Nanobody design against a DUF296 domain-containing protein from Bdellovibrionales bacterium

Target sequence: MRHRQTERGYIVRLERGEPLMETLRHFIHANEIQSATLTGLGAVCNSRLGFYDLETRSYVEKSVPEDCELVSLVGNISYFEATPVIHVHATLGTRDFQALAGHLFDTECSVTVELHIDVYQNRIDRKPDDNTGLNLMDL

Starting nanobody, numbered sequentially like the target: QVQLQESGGGLVQPGGSLRLSCAASGSYDEEIQGGWYRQAPGKQRELVAAIGWGQMDYYADSVKGRFTISRDNAKNTVYLQMNSLKPEDTAVYYCTAYEAPKPITYWGQGTQVTVSS

Co-folded model of the target and the binder:
Amino acid sequence: MRHRQTERGYIVRLERGEPLMETLRHFIHANEIQSATLTGLGAVCNSRLGFYDLETRSYVEKSVPEDCELVSLVGNISYFEATPVIHVHATLGTRDFQALAGHLFDTECSVTVELHIDVYQNRIDRKPDDNTGLNLMDL
Amino acid sequence: QVQLQESGGGLVQPGGSLRLSCAASGSYDEEIQGGWYRQAPGKQRELVAAIGWGQMDYYADSVKGRFTISRDNAKNTVYLQMNSLKPEDTAVYYCTAYEAPKPITYWGQGTQVTVSS
Repeated sequence: MRHRQTERGYIVRLERGEPLMETLRHFIHANEIQSATLTGLGAVCNSRLGFYDLETRSYVEKSVPEDCELVSLVGNISYFEATPVIHVHATLGTRDFQALAGHLFDTECSVTVELHIDVYQNRIDRKPDDNTGLNLMDL
Repeated sequence: QVQLQESGGGLVQPGGSLRLSCAASGSYDEEIQGGWYRQAPGKQRELVAAIGWGQMDYYADSVKGRFTISRDNAKNTVYLQMNSLKPEDTAVYYCTAYEAPKPITYWGQGTQVTVSS
């Protein structure tokens, strides 16, 4: 992983073979990032997508092992209890130019992944929400 | 699904100690993160302690220096060591867990802690 600090946070480039979530968690910890927005694009493989079913209060999961374009990655960084939460959704472009999209549990850089991280000063926390069954931002 | 079982609650005198245990079992794909909440009668549930990513464990201000959270990964068990207990620590204590990529919290059934002479 490579990075450069900017006026608003960081530009990050993942290298081939790096898992997104573990790489970002280490980066967040090392730089004491309290909260942020996150956007990105690139090329990925071994993606895990989710769709939250409110009736069952569980995720439907889909594994996407093949190489895809990371057409978009949008999300934020906050905290749940003592753990940074990387909450992102992604759109994947397949070889035949179809889209697969959802909540992103993890992915792996297959060529490059380029991220912008716009950092805020104050920690934003999440709390369990009984109405949805999710850990929501406590705003 | 993750299942949680608390143990170690009970009655203790002020100044005493208790150790709560939370054993995790069931099916999960990622490392389980653990925490402890408490709820006293007529009060809202509050976060007491949580295992942090890396070395940054969380403690509520009211318990700092008295309570210590720890984990035994070989046993999938999270502990809360509670020292110098006070009457205001009287509550039902709930352990929690989650898998970081899934923003869903699993809850134990709760264990009563009563601090009274």

All structures and binding effects described here are computed predictions, not measurements.

Mutant 1. With G52F, A100Q and T105W included, the binder is predicted to fall far short of the parent, here the starting nanobody. In the parent, CDR3 Thr105 hydrogen-bonds to target Asn135, while CDR2 Gly52 and CDR3 Ala100 only graze target Ala82 and Arg25, respectively. The mutant has no reliable pose. All three replacements add bulk, so crowding is plausible, though none can be singled out.

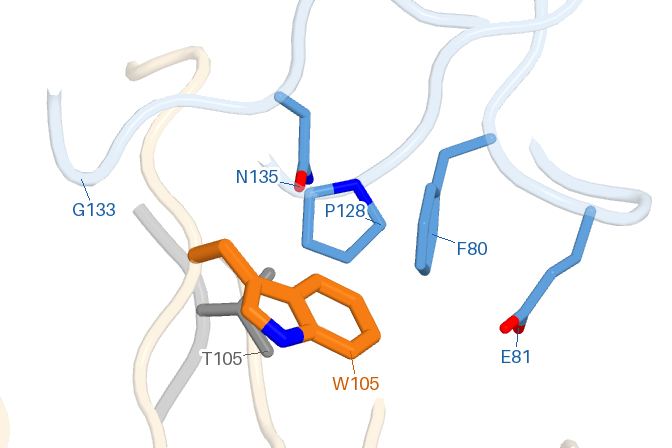
T105W near target Pro128 and Asn135, with the old side chain in gray, the new one in orange and target residues in blue. The close-ups each come from a single predicted structure, whose polar contacts are dashed; the text counts only contacts that most of the models share.

Mutant 2. A100D and P101W, both in CDR3, are assessed together. Predicted verdict: a gain. Where Ala100 hardly reached target Arg25, the Asp100 carboxylate forms a salt bridge with it. Trp101 keeps proline's backbone hydrogen bond to target His103 and its packing on Phe105, and the larger ring also reaches Met21, Arg25 and Ile86. Charge pairing and added burial could both contribute. This mutant becomes the parent.

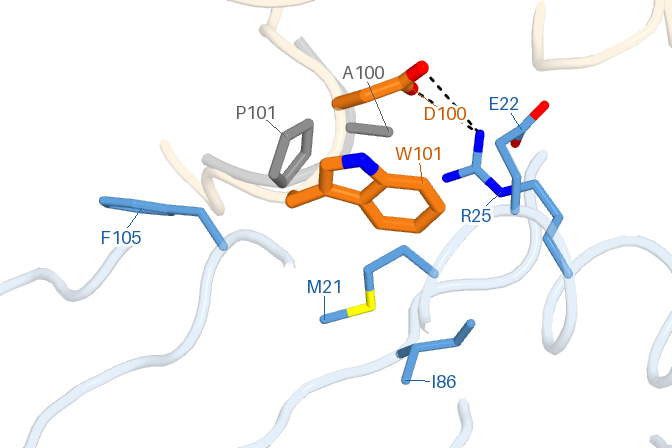
P101W and A100D with target Met21, Arg25, Ile86 and Phe105.

Mutant 3. Q33E and I104K, and their consequence for complex formation: a large predicted loss. CDR1 Gln33 has no lasting target contact in the parent, whereas CDR3 Ile104 rests against target Tyr52 and Tyr59. Two neutral side chains become charged, but no dependable complex emerges to show why this pairing fares badly.

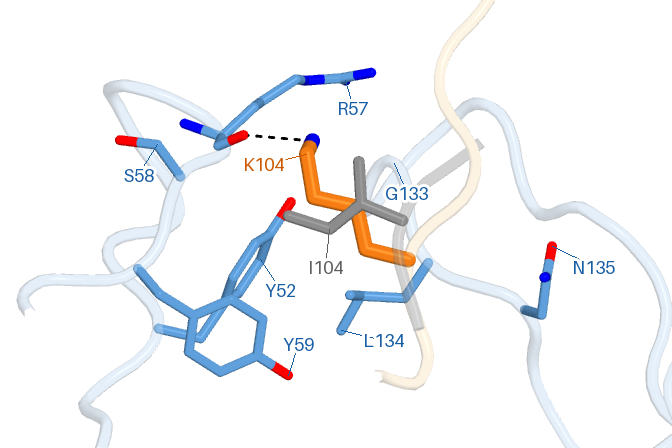
I104K near target Tyr52, Arg57 and Tyr59.

Mutant 4. K102G with P103L: a much worse binder, by prediction. In the parent's CDR3, Lys102 forms a salt bridge with target Glu61 and lies against Phe105, despite the like charge of nearby Arg48. Pro103 contacts target Tyr59 and His103 and pairs backbone to backbone with Asn135. The mutant cannot be placed with confidence. Glycine offers neither lysine's charge nor its aliphatic stem, which may be the cost.

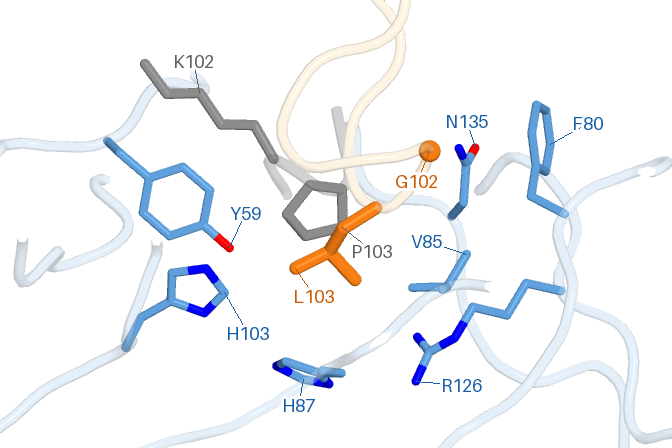
P103L and K102G near target Tyr59, His87, His103 and Asn135.

Mutant 5. As long as Y98F and T105M are both present, the binder is expected to trail the parent by a wide margin. In the parent's CDR3, Tyr98 touches target Phe80 and hydrogen-bonds to Thr83, while Thr105 touches Pro128 and hydrogen-bonds to Asn135. No convincing pose results. Both replacements remove a hydroxyl, but the shared failure with mutant 1 casts suspicion on the loss of Thr105.

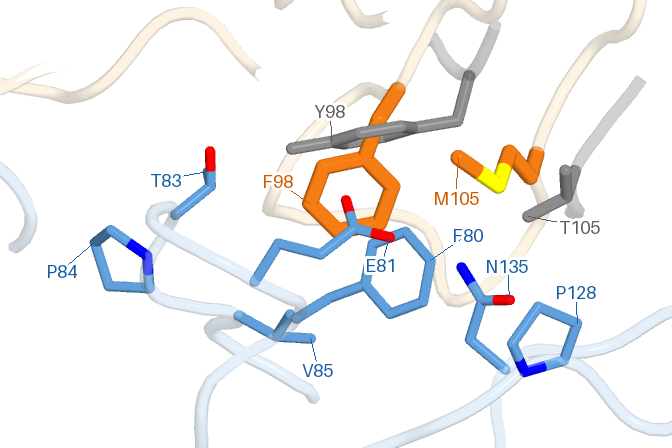
T105M and Y98F near target Phe80, Thr83, Pro128 and Asn135.

Mutant 6. E30L and I104Y are assessed together. Predicted verdict: a large loss. Leucine cannot keep the salt bridge between CDR1 Glu30 and target Arg48, and tyrosine brings a bulky ring to where Ile104 meets target Tyr52 and Tyr59. With the mutant's placement uncertain, the contacts do not settle which change matters.

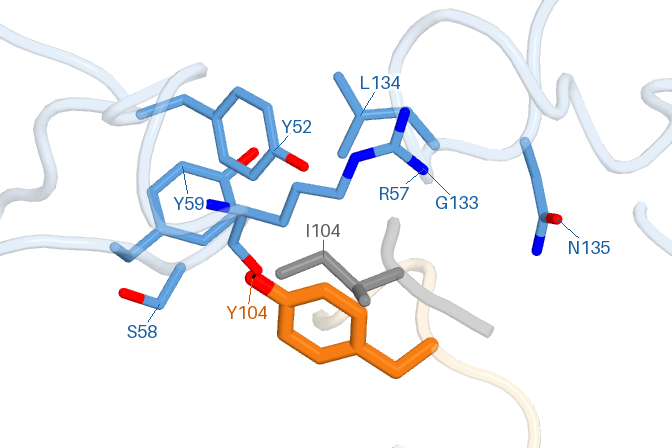
I104Y near target Tyr52, Tyr59 and Leu134.

Mutant 7. Q33E, D57T and P103L, and their consequence for complex formation: a predicted gain. Glu33 makes a salt bridge with target Arg25, where glutamine had no steady partner. Leu103 trades proline's contact with target Tyr59 for His87, keeps His103 and adds a hydrogen bond to Asn135 alongside the backbone pairing. CDR2 Thr57, like the aspartate, only brushes target Ala82.

Elsewhere, binder Lys102 gains a backbone hydrogen bond to target Tyr59, and binder Asp29 no longer sits close to the like-charged Glu61. The bridge from binder Glu30 to Arg48 disappears, so it seems dispensable. Q33E and P103L each failed earlier with other partners, showing how much context matters. All three replacements carry forward.

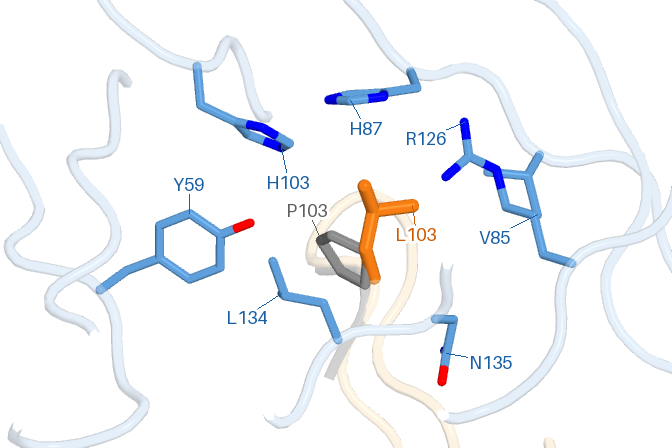
P103L with target His87, His103 and Asn135.

Mutant 8. I32D with K102G: a far weaker binder, as modelled. CDR1 Ile32 makes no persistent target contact, while Lys102 engages target Tyr59, Glu61 and Phe105. The mutant finds no reliable pose. A second failure with glycine suggests that the lysine matters, although Asp32 could also disturb its own loop.

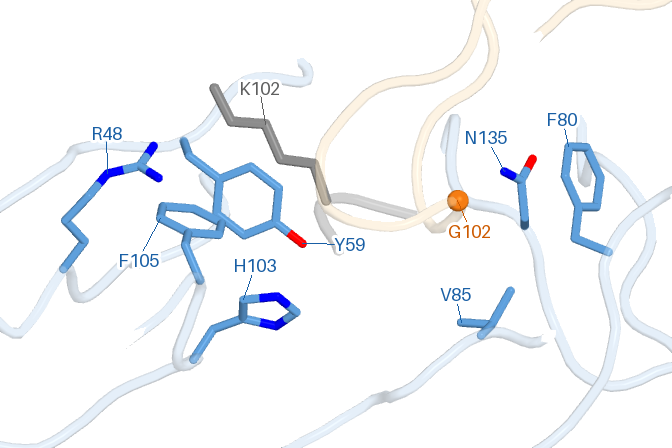
K102G laid onto the parent's pose, near target Arg48, Tyr59 and Phe105.

Mutant 9. With Y98A and I104K included, the binder is predicted to outbind the parent. Ala98 still contacts target Phe80, so the tyrosine ring appears unnecessary. Lys104 gives up isoleucine's packing on target Tyr52 and Tyr59, lies along Leu134 and hydrogen-bonds to the backbones of Arg57 and Gly133. A long side chain ending in an amine suits such backbone carbonyls.

Binder Glu33 leaves target Arg25 and hydrogen-bonds to the Ala82 backbone, despite the nearby acid Glu81, perhaps using room freed by Y98A. The combination of Glu33 and Lys104 that failed in mutant 3 is accommodated in this background. This mutant becomes the parent.

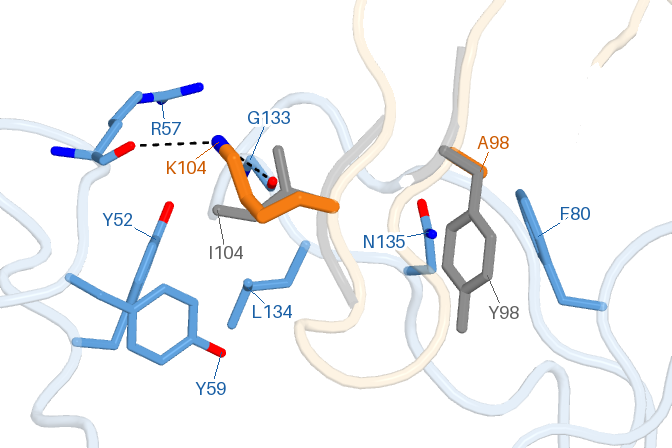
I104K and Y98A with target Arg57, Phe80, Gly133 and Leu134.

Mutant 10. T57R and L103M are assessed together. Predicted verdict: a large loss. Arg57 in the binder skims target Ala82 just as threonine does. Met103 retains target His87, Arg126 and the Asn135 backbone pairing, but exchanges His103 for Val85. Binder Glu33 returns from Ala82 to Arg25. Branched leucine may fit better than flexible methionine, but these modest shifts do not explain so large a drop.

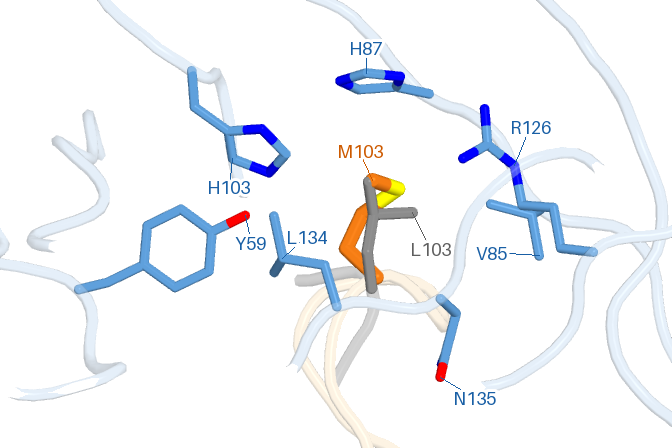
L103M with target Val85, His87, His103 and Arg126.

Mutant 11. G52L and K102S, and their consequence for complex formation: a steep predicted loss. No trustworthy pose is found. Serine is too short and lacks the charge to reproduce the bridge from Lys102 to target Glu61. Leucine adds bulk where Gly52 lightly touches target Ala82 and Thr83. Either could be responsible.

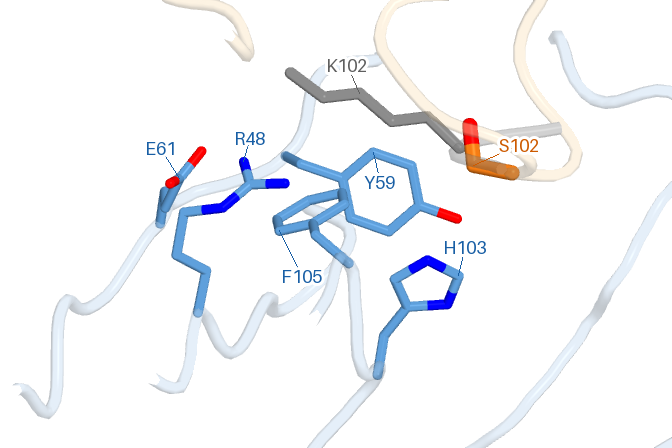
K102S near target Tyr59, Glu61 and Phe105.

Mutant 12. G35P with Y58K: a much poorer binder, by prediction. In the parent, CDR1 Gly35 grazes target Glu81 and CDR2 Tyr58 rests on Ala82. The mutant's pose is unresolved. Proline may strain the backbone at a glycine position, and lysine removes a flat aromatic packing surface.

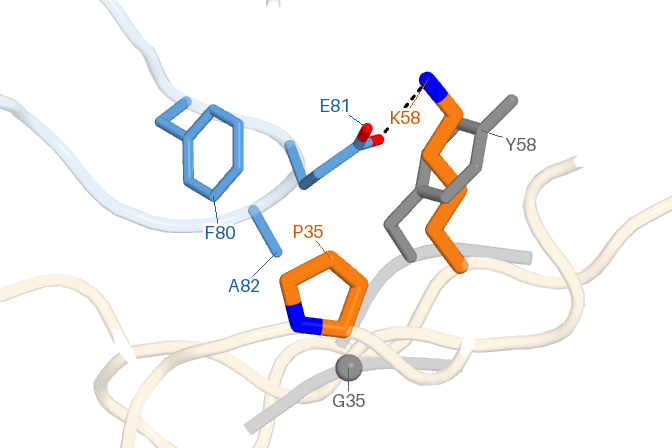
Y58K and G35P near target Phe80, Glu81 and Ala82.

Mutant 13. As long as E31G and G52P are both included, the binder is expected to badly underperform the parent. CDR1 Glu31 packs against target Arg25 and forms a salt bridge with it, which glycine cannot do. Proline restricts the backbone at Gly52, beside target Ala82 and Thr83. Both are plausible liabilities, with no dependable pose to separate them.

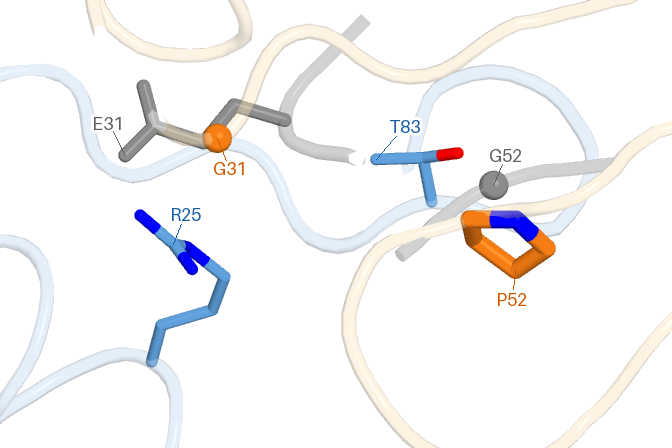
G52P and E31G near target Arg25 and Thr83.

Mutant 14. E31K, T57I and D100H are assessed together. Predicted verdict: a large loss. Lys31 abandons the salt bridge with target Arg25 and only brushes Glu22. His100 packs against target Phe80, Thr83 and Val85 but loses the hydrogen bond that Asp100 makes to Thr83 in the parent. Ile57 remains marginal at target Ala82. The lost polar contacts probably outweigh the added packing.

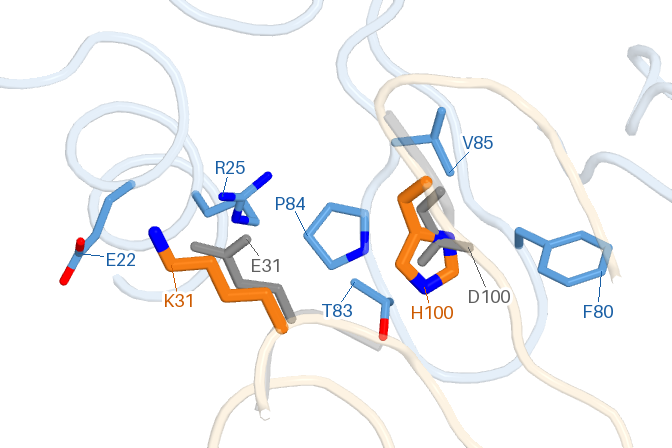
D100H and E31K with target Glu22, Arg25, Phe80, Thr83 and Val85.

Mutant 15. G52P and T57I, and their consequence for complex formation: a large predicted loss. Both parent residues make only glancing contact around target Ala82, yet the mutant has no credible pose. Ile57 was compatible with a pose in mutant 14, whereas every Gly52 mutant lacks one. This points to a need for glycine's small size or backbone freedom.

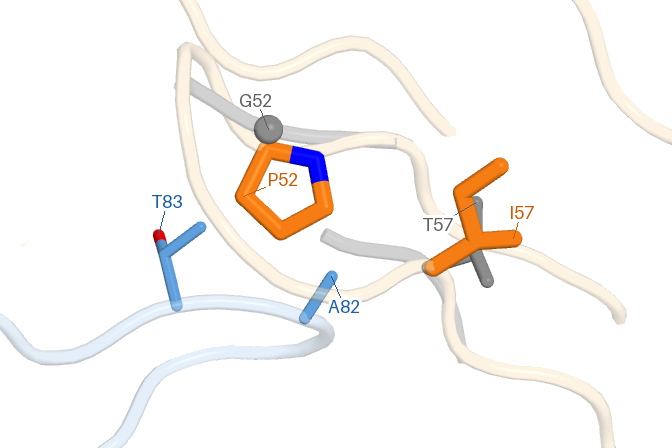
G52P and T57I laid onto the parent's pose, near target Ala82 and Thr83.

The best design is mutant 9, which carries Q33E, D57T, Y98A, A100D, P101W, P103L and I104K. It has a confidently modelled interface and is predicted to bind far better than the starting nanobody.

Final sequence: QVQLQESGGGLVQPGGSLRLSCAASGSYDEEIEGGWYRQAPGKQRELVAAIGWGQMTYYADSVKGRFTISRDNAKNTVYLQMNSLKPEDTAVYYCTAAEDWKLKTYWGQGTQVTVSS

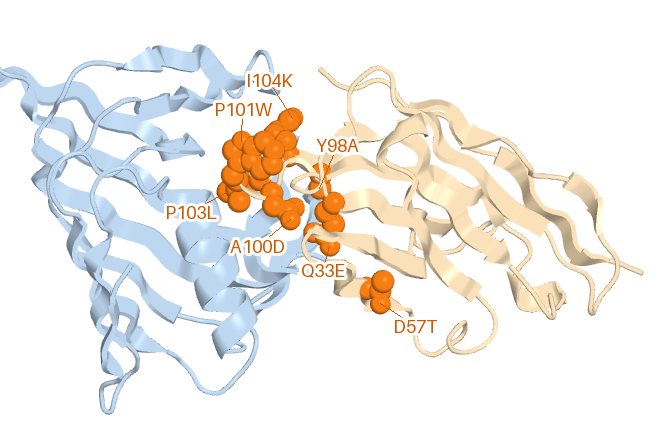
The final complex, with the target in pale blue, the binder in pale orange and side chains that differ from the start as orange spheres.

The predictions favor a CDR3 that combines packing with specific polar contacts. They favor Asp100 hydrogen-bonding to target Thr83, Trp101 against Phe105, Lys102 paired with Glu61 and Leu103 against His87, His103 and Arg126. Lys104 reaches the target backbone at Arg57 and Gly133, Thr105 hydrogen-bonds to Asn135, and alanine suffices at binder position 98.

Outside CDR3, they favor an acid at binder position 31 facing target Arg25, and Glu33 hydrogen-bonding to Ala82 and Thr83. Binder Trp53 and Met56 cover target His29 and Pro84, and binder Tyr58 covers Ala82. The framework contributes throughout, with Tyr37 and Leu47 at target Glu81, Arg45 paired with Asp130 and Trp107 on Pro128.

The predictions disfavor replacing binder Gly52, shortening Lys102, putting larger hydrophobic residues at 105 and removing the acid at 31. Every replacement was tried in combination, so these preferences are inferences that may depend on the surrounding sequence.